The target is ubiquinone menaquinone biosynthesis methyltransferase from Botryosphaeriaceae: MSAATPTQDGRRQPVTSLLTIGLDLDWAAAHLGHKLDMPTVRAAVAKGLQEFDAVPDLFHETYFFVPDDDDEVDNNNQENDDDRIRDEGRGVWAESERKIRGGGHQGRPWDGVCIGWGLRGQPDMTVVFERMVNLVREASPGSRLVFAGPAADHFGTAKRNWPNLRKVDQ

Our starting binder is a nanobody, numbered sequentially along its chain: EVQLLESGGGEVQPGGSLRLSCAASGFILMFYSMHWYRQAPGKQREWVSTIDLNGKIDYAESVKGRFTISRDNAKNTLYLQMSSLRAEDTAVYYCARSRTERRKPDVWGQGTLVTVKP

Folding the sequences together gives this model.
Amino acid sequence: MSAATPTQDGRRQPVTSLLTIGLDLDWAAAHLGHKLDMPTVRAAVAKGLQEFDAVPDLFHETYFFVPDDDDEVDNNNQENDDDRIRDEGRGVWAESERKIRGGGHQGRPWDGVCIGWGLRGQPDMTVVFERMVNLVREASPGSRLVFAGPAADHFGTAKRNWPNLRKVDQ
Amino acid sequence: EVQLLESGGGEVQPGGSLRLSCAASGFILMFYSMHWYRQAPGKQREWVSTIDLNGKIDYAESVKGRFTISRDNAKNTLYLQMSSLRAEDTAVYYCARSRTERRKPDVWGQGTLVTVKP
């Protein structure tokens, strides 16, 4: 009997969706580089995100948050003023809200929102962290909040919250 | 030092194909939105295609179905596969990096010339 029923797309089980919100690594290097080993942090984040690509039952996206960034998206560059890049809101908090509220897999609400150690573990980021947690709560109330620790073990963080997730060999 | 270096440009007949490459150094390409732009003689630079850090891809209407953007994170390299080339595709093609697809590019390559002969 065919395992490929009309309602299946190869895996036949719900896809878990996870948004990871991390502190922007360039901002962290500039403002926290005396406290952090940034080459090691960058390598760990890259490895962690690539590990997510090896998890077939996981839909994942990453959003890097830049504190105090008021950049207008491409509005001062004529080659970038077409409808493709039109920004409905401005500032990093509006951008963050759009990412959280917009959902993940097939537009469905995120099953989880992971907040990285750069936002949660730094005393100077306490107010930003509090605001981000409350934004997730307001914009995607059904999402499970999960928190990466200092090791940046992205898959381990996901696995402890969704134990059926598995990496496949690469 | 952060750099982008394009290659693969050249002359091609109408209907032909070319693959452009953009080697990134000094940063990890997968953390950024990466773009192709082009500029024909006497015209403004125009956006061609974007792949964001999450692999979401978008194209200008004029190239949809003919151009394919991709990246190889292990080689830290961005690609543009161009097919069904037309005279109006003649331009200098630029690779660019931005923080997100909604922010203006902050790093540009020097460009590679593509000429589609009449």
């Amino acid at each position: 009997m065919s395992a490929a029923t009309p309602t299946q797309d190869g895996r036949r089980q719900p896809v878990t969706s996870l948004l990871t919100i991390g502190l922007d690594l360039d901002w962290a290097a500039a403002h926290l580089g005396h406290k952090l080993d940034m080459p090691t942090v960058r390598a760990a984040v890259a490895k962690g995100l690539q590990e997510f690509d090896a998890v077939p039952d996981l839909f994942h996206e990453t959003y890097f948050f830049v504190p105090d960034d008021d950049d207008e998206v491409d509005n001062n560059n004529q080659e970038n003023d077409d409808d493709r890049i039109r920004d409905e809101g401005r500032g990093v908090w509006a951008e963050s809200e759009r990412k959280i509220r917009g959902g993940g897999h097939q537009g469905r609400p995120w099953d989880g929102v992971c907040i990285g150690w750069g936002l949660r573990g730094q005393p100077d980021m306490t107010v930003v962290f509090e605001r981000m947690v409350n934004l997730v709560r307001e914009a995607s109330p059904g999402s499970r909040l999960v928190f990466a620790g200092p090791a940046a073990d992205h898959f381990g963080t996901a696995k402890r919250n969704w134990p059926n997730l598995r990496k496949v060999d690469q | 030092e952060v750099q982008l270096l394009e290659s693969g440009g050249g002359e091609v007949q109408p209907g032909g194909s070319l693959r452009l490459s953009c080697a990134a150094s000094g940063f990890i390409l997968m953390f950024y939105s990466m773009h192709w732009y082009r500029q024909a003689p006497g015209k403004q630079r125009e956006w061609v295609s974007t792949i964001d850090l999450n692999g979401k891809i978008d194209y200008a209407e004029s190239v949809k179905g003919r151009f394919t953007i991709s990246r190889d994170n292990a080689k830290n390299t961005l690609y543009l596969q161009m097919s069904s080339l037309r005279a109006e595709d003649t331009a200098v093609y630029y690779c660019a990096r931005s923080r997100t697809e909604r922010r203006k590019p902050d790093v540009w390559g020097q460009g590679t010339l593509v000429t589609v002969k009449p």

Every structure and every effect on binding here is a computer prediction rather than a measurement.

We begin with Met30Ser and Ser33Asp in the binder's CDR1. Predicted binding is essentially unchanged, so the starting design remains the incumbent. Met30 rests against the target's Ala46 and Gln50, a contact serine loses, while position 33 has no lasting partner either way. A new salt bridge from binder Arg97 to target Asp26 may compensate.

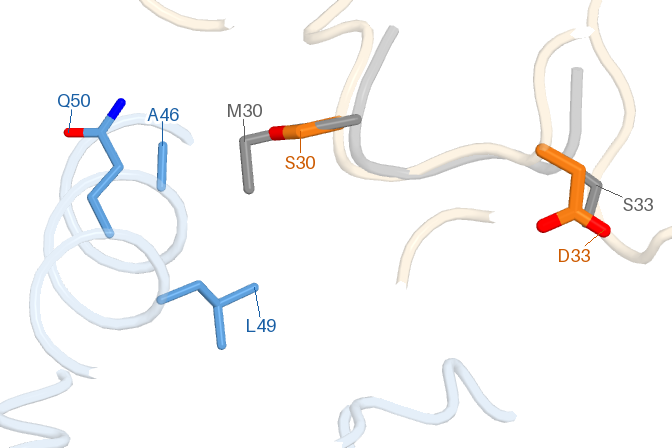
Met30Ser and Ser33Asp, with old side chains in gray, new ones in orange, and target Ala46, Leu49 and Gln50 in blue. Each close-up shows one of several predicted models, with close polar atoms joined by dashes; the text counts only contacts that most of the models share.

Round two combines Met30Ile, Leu53Tyr and Lys104Asn, and the predicted effect is strongly negative. The pose shifts, with Ile30 keeping target Ala46 but losing Gln50. In CDR2, Tyr53 keeps target Phe64 but loses Thr62. Position 104 stays out of contact, so poorer packing at the other two sites is a plausible cause.

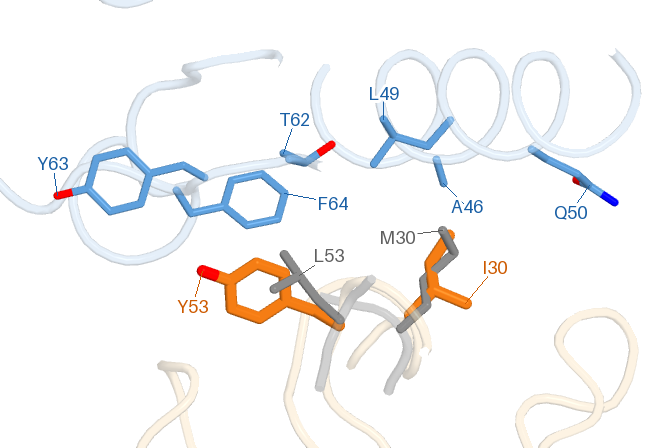
Leu53Tyr and Met30Ile, with target Ala46, Gln50, Thr62 and Phe64.

Round three tries Arg102Lys and Pro105Leu in CDR3, leaving predicted binding about the same. Lysine still places a positive charge near the target's Arg98, and Leu105 merely grazes target Asn77 and Asp81. Neither mutation is kept.

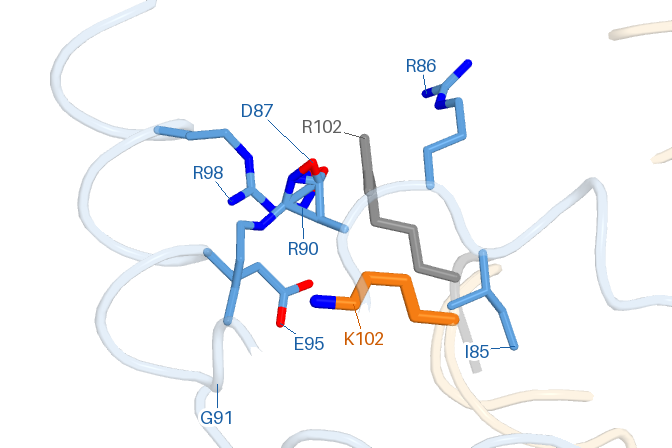
Arg102Lys, with target Arg86, Glu95 and Arg98.

Round four, Ile28Tyr with Arg103Lys, is computed to be favorable and becomes the incumbent. Ile28 in CDR1 hardly reaches the target's Arg42, whereas the larger tyrosine lies along its helical residues Arg42, Ala43 and Ala46. Lys103 retains a salt bridge to target Asp69 but loses the one to Glu95. The added packing may explain the gain, though both mutations arrive together and the pose moves.

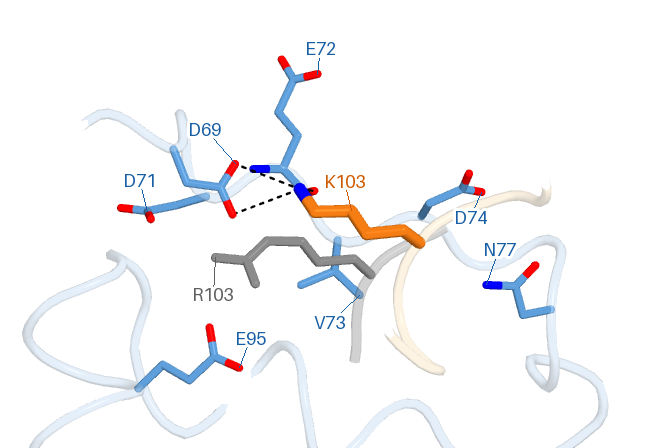
Arg103Lys, with target Asp69, Glu95 and nearby residues.

In round five we have Phe31Leu, Glu101Arg and Lys103Arg. Predicted binding is reduced, and the incumbent stands. In a different pose, Leu31 keeps most of phenylalanine's hydrophobic partners. Position 101, previously unengaged, forms a salt bridge to target Asp24 and leans on Asp26, Trp27 and Val66. Arg103 trades target Asp69 for backbone hydrogen bonds with Asp82 and Asp83. These contacts do not readily explain the decline.

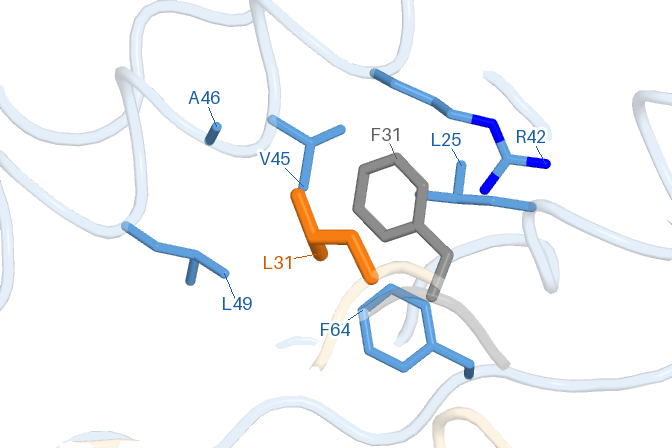
Phe31Leu, with target Leu25, Val45, Ala46 and Phe64.

Round six takes just Phe31Leu and Glu101Arg, and is computed to be highly unfavorable. Phe31 nestles among the target's Leu25, Arg42, Val45, Ala46 and Phe64. In the shifted pose, the smaller leucine only skims this patch, and Arg101 finds no stable partner. The likely cost is packing lost without replacement.

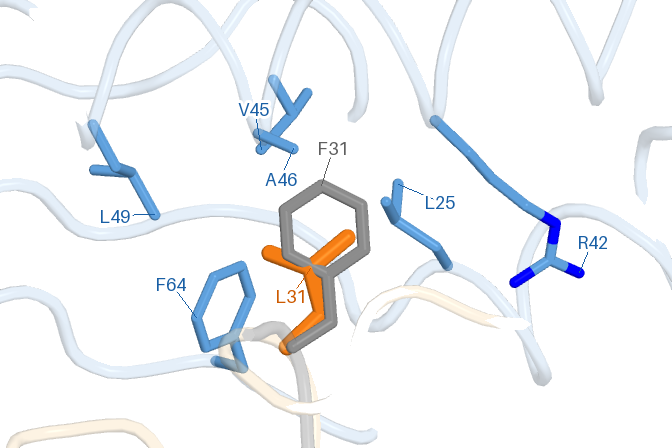
Phe31Leu, with target Leu25, Arg42, Val45, Leu49 and Phe64.

With Lys103Ser in round seven, the predicted effect is neutral, and lysine stays. Serine gives up the salt bridge to target Asp69 and only brushes Ile85 and Glu88, while binder Arg102 settles against target Arg86 despite their like charges. That bridge therefore seems dispensable here.

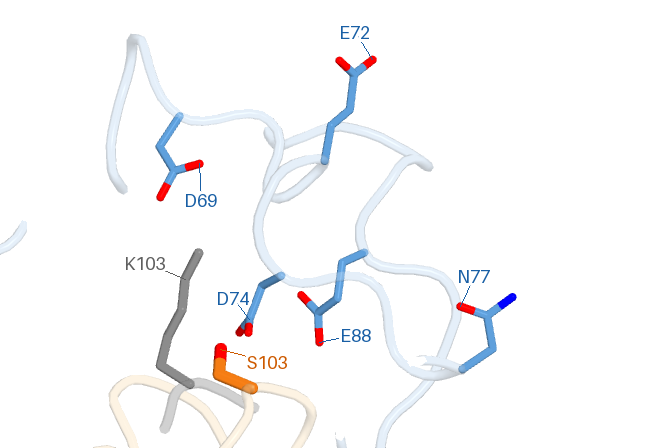
Lys103Ser, with target Asp69 and Glu88.

Round eight brings Tyr28Phe, Tyr32Phe and His35Arg, all in CDR1, and predicted binding is reduced. Phe28 keeps the same helical partners, but Phe32, lacking a hydroxyl, loses the hydrogen bond to target Asp26. As the pose shifts, binder Phe31 also leaves target Arg42. These losses may outweigh new salt bridges from Arg35 to target Asp74 and from Arg97 to target Asp26.

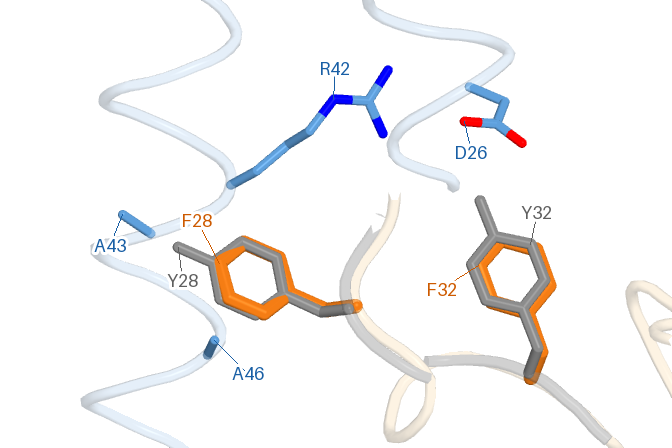
Tyr28Phe and Tyr32Phe, with target Asp26, Arg42, Ala43 and Ala46.

Round nine is Lys56Phe in CDR2, with predicted binding effectively unchanged. It removes a positive charge near the target's Lys99, but the pose shifts and the ring finds nothing to hold.

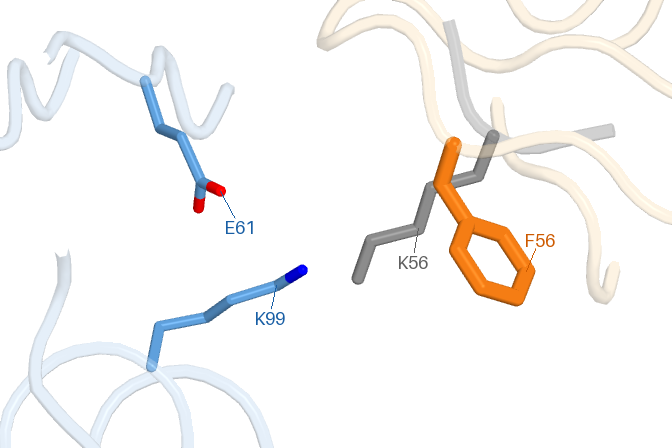
Lys56Phe, with target Glu61 and Lys99.

Round ten, Lys56Asn, is also computed to be neutral. Asparagine makes only glancing contact with target Glu61. Since neither replacement helps, repulsion from target Lys99 probably costs little, and the incumbent keeps Lys56.

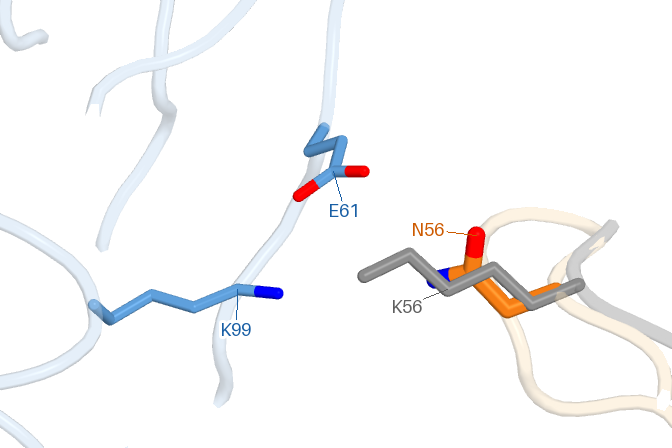
Lys56Asn, with target Glu61 and Lys99.

Round eleven combines Tyr28Ile, Phe31Leu and Glu101Arg. Predicted binding is improved, and all three are carried forward. Ile28 and Leu31 both sit against target Arg42 and Ala46, a smaller footprint than the aromatic rings had, and Arg101 has no steady partner. The pose shifts, however, and binder Tyr32 gains a hydrogen bond to target Arg42. Notice that only position 28 separates this design from round six. Isoleucine is clearly preferred in this background, perhaps because it lets CDR1 settle differently on the helix.

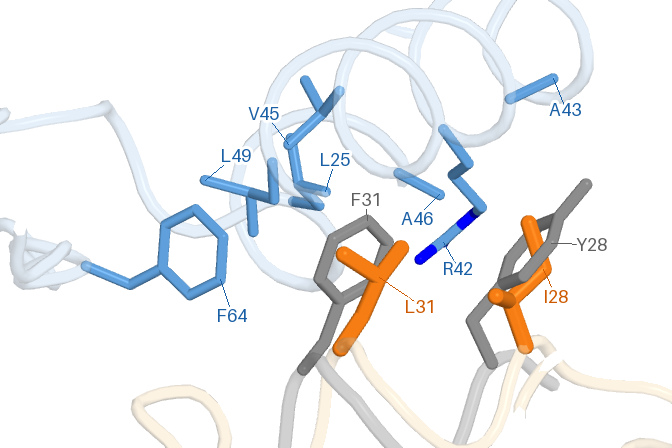
Phe31Leu and Tyr28Ile, with target Leu25, Arg42, Ala46 and Phe64.

For round twelve, with Asn54Asp, Ser98Thr and Thr100Ser, the predicted effect is strongly negative. Asp54 preserves asparagine's hydrogen bond to the backbone of target Thr62, but puts a negative charge beside Glu61. In CDR3, Thr98 has no lasting contact and Ser100 only faint ones, while Arg99 switches from target Asp24 to Asp26 and Arg101 gains a salt bridge to target Glu95. Repulsion at position 54 is a reasonable suspect, although it is not tested alone.

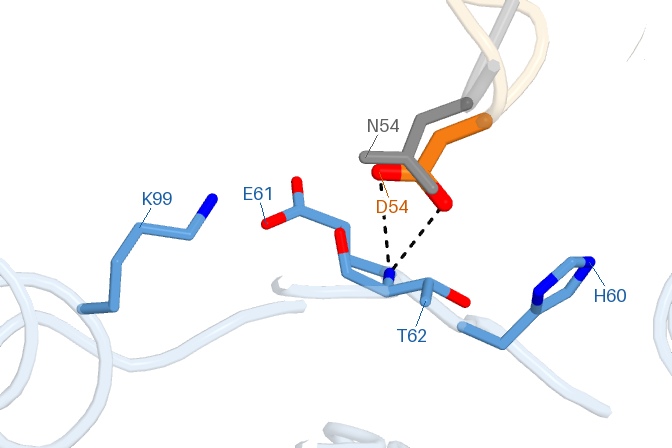
Asn54Asp, with target Glu61 and Thr62.

Round thirteen, Arg102Trp, leaves predicted binding much as it was and is not adopted. Arginine rests on target Asp82 and Ile85, while tryptophan, in a shifted pose, lightly touches Val73, Arg84, Ile85 and Glu95. This position appears tolerant.

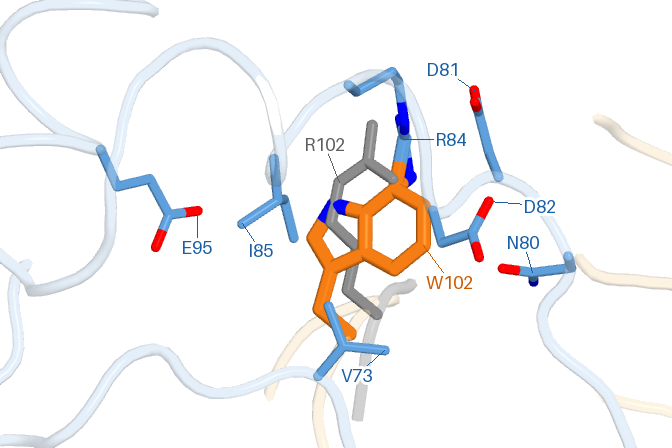
Arg102Trp, with target Val73, Asp82, Arg84, Ile85 and Glu95.

Round fourteen introduces Leu53Met, Arg99Lys and Arg102Ser, and predicted binding is sharply reduced. In the incumbent, Leu53 covers target Thr62 and Phe64, Arg99 pairs with target Asp24, and Arg102 meets target Asp82 and Ile85. The variant cannot be placed reliably, so we cannot say which interaction fails.

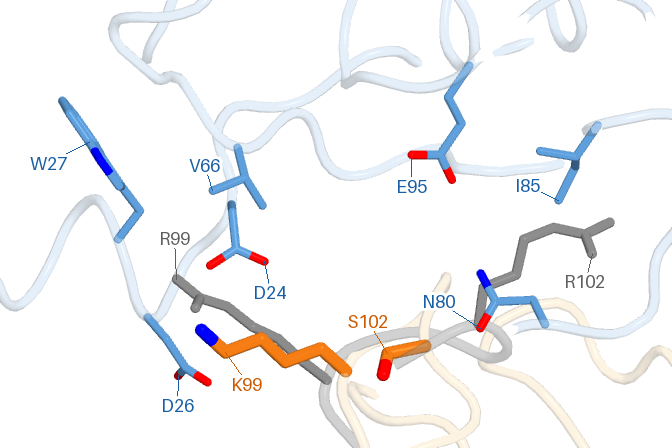
Arg102Ser and Arg99Lys laid onto the incumbent's pose, with target Asp24, Asp26 and Ile85.

Round fifteen tests Ser98Thr alone. The predicted effect is positive, giving us a new incumbent. Neither residue makes steady contact with the target, but the pose shifts: binder Arg99 moves its salt bridge from target Asp24 to Asp26, and binder Thr100 now hydrogen bonds to Asp24. The branched threonine may act indirectly by shaping CDR3. This also suggests that round twelve's decline involves its other mutations.

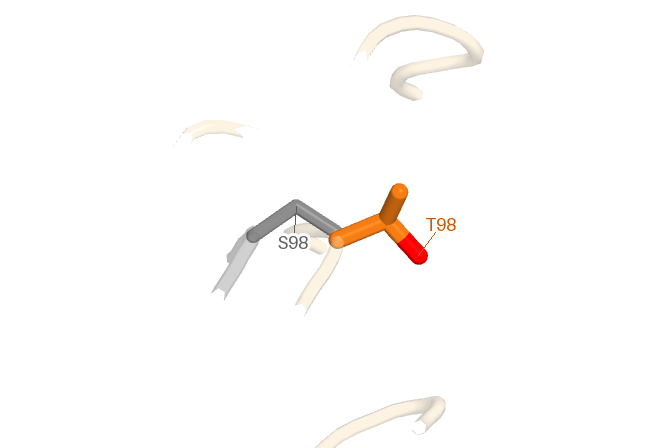
Ser98Thr, with no target residue near enough to be drawn.

Round sixteen, Arg101Tyr, is computed to be unfavorable. In the current incumbent, Arg101 forms salt bridges with target Asp69 and Glu95, lies against Val66 and Val92, and makes a backbone hydrogen bond with Ile85. Tyrosine manages only packing against target Asp24 and Val66, and binder Thr100 loses its contact with Val66. This acidic site seems to prefer a long, positively charged side chain.

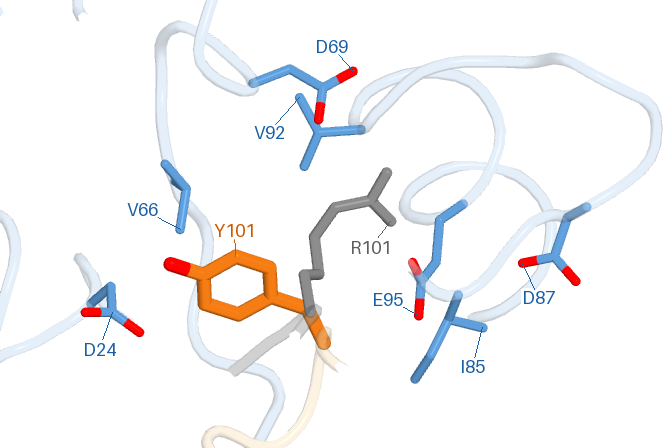
Arg101Tyr, with target Asp24, Val66, Asp69, Val92 and Glu95.

In round seventeen, Leu31Gln, Tyr32Trp and Arg101Pro greatly reduce predicted binding. No trustworthy pose emerges, so we can only reason from the old contacts. Glutamine makes a packing residue polar, tryptophan lacks the hydroxyl available to target Asp26 and Arg42, and proline removes arginine's charge while constraining the backbone. Any of them could contribute.

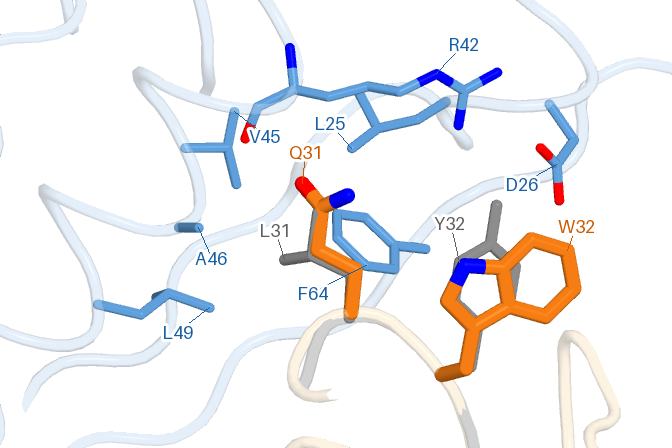
Leu31Gln and Tyr32Trp laid onto the incumbent's pose, with target Asp26, Arg42 and Ala46.

The best design is therefore the one from round fifteen, which differs from the start by Phe31Leu, Ser98Thr, Glu101Arg and Arg103Lys. Its predicted binding is greatly improved, and its interface is modelled with confidence.

Here is its sequence: EVQLLESGGGEVQPGGSLRLSCAASGFILMLYSMHWYRQAPGKQREWVSTIDLNGKIDYAESVKGRFTISRDNAKNTLYLQMSSLRAEDTAVYYCARTRTRRKKPDVWGQGTLVTVKP

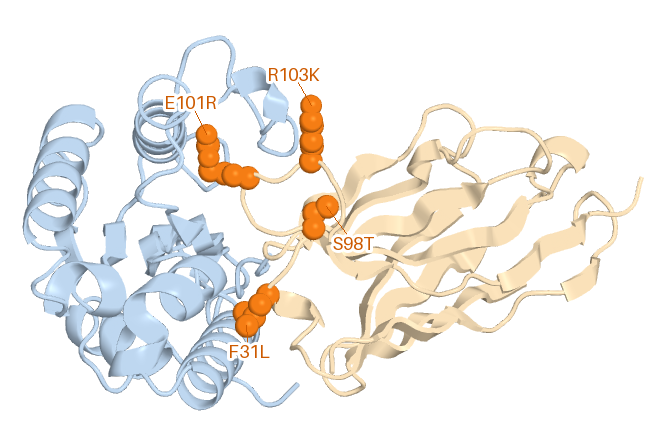
The final complex, with the target in pale blue, the binder in pale orange, and side chains that differ from the start as orange spheres.

So what does this target want? Along its helix from Arg42 to Gln50, the predictions favor a matched set of hydrophobic binder residues, Ile28, Met30 and Leu31, with Tyr32 hydrogen bonding to target Asp26 and Arg42. Against the target's strand from Glu61 to Phe64, they favor Leu53 for packing and a neutral Asn54 for a hydrogen bond to the backbone.

In CDR3, they favor positive and polar side chains facing the target's acids: Arg99 for Asp26, Thr100 for Asp24, and Arg101 for Asp69 and Glu95, with Thr98 apparently supporting the loop. Binder positions 56, 102 and 103 tolerate the single mutations tried.

The predictions argue against replacing Arg101 once it is engaged, and against pairing Tyr28 with Leu31 and Arg101. More tentatively, since these mutations come in groups, they discourage an acid at position 54 and replacement of Tyr32 or Leu53. Above all, they favor judging residues in combination, because the same mutations can be computed to help in one background and harm in another.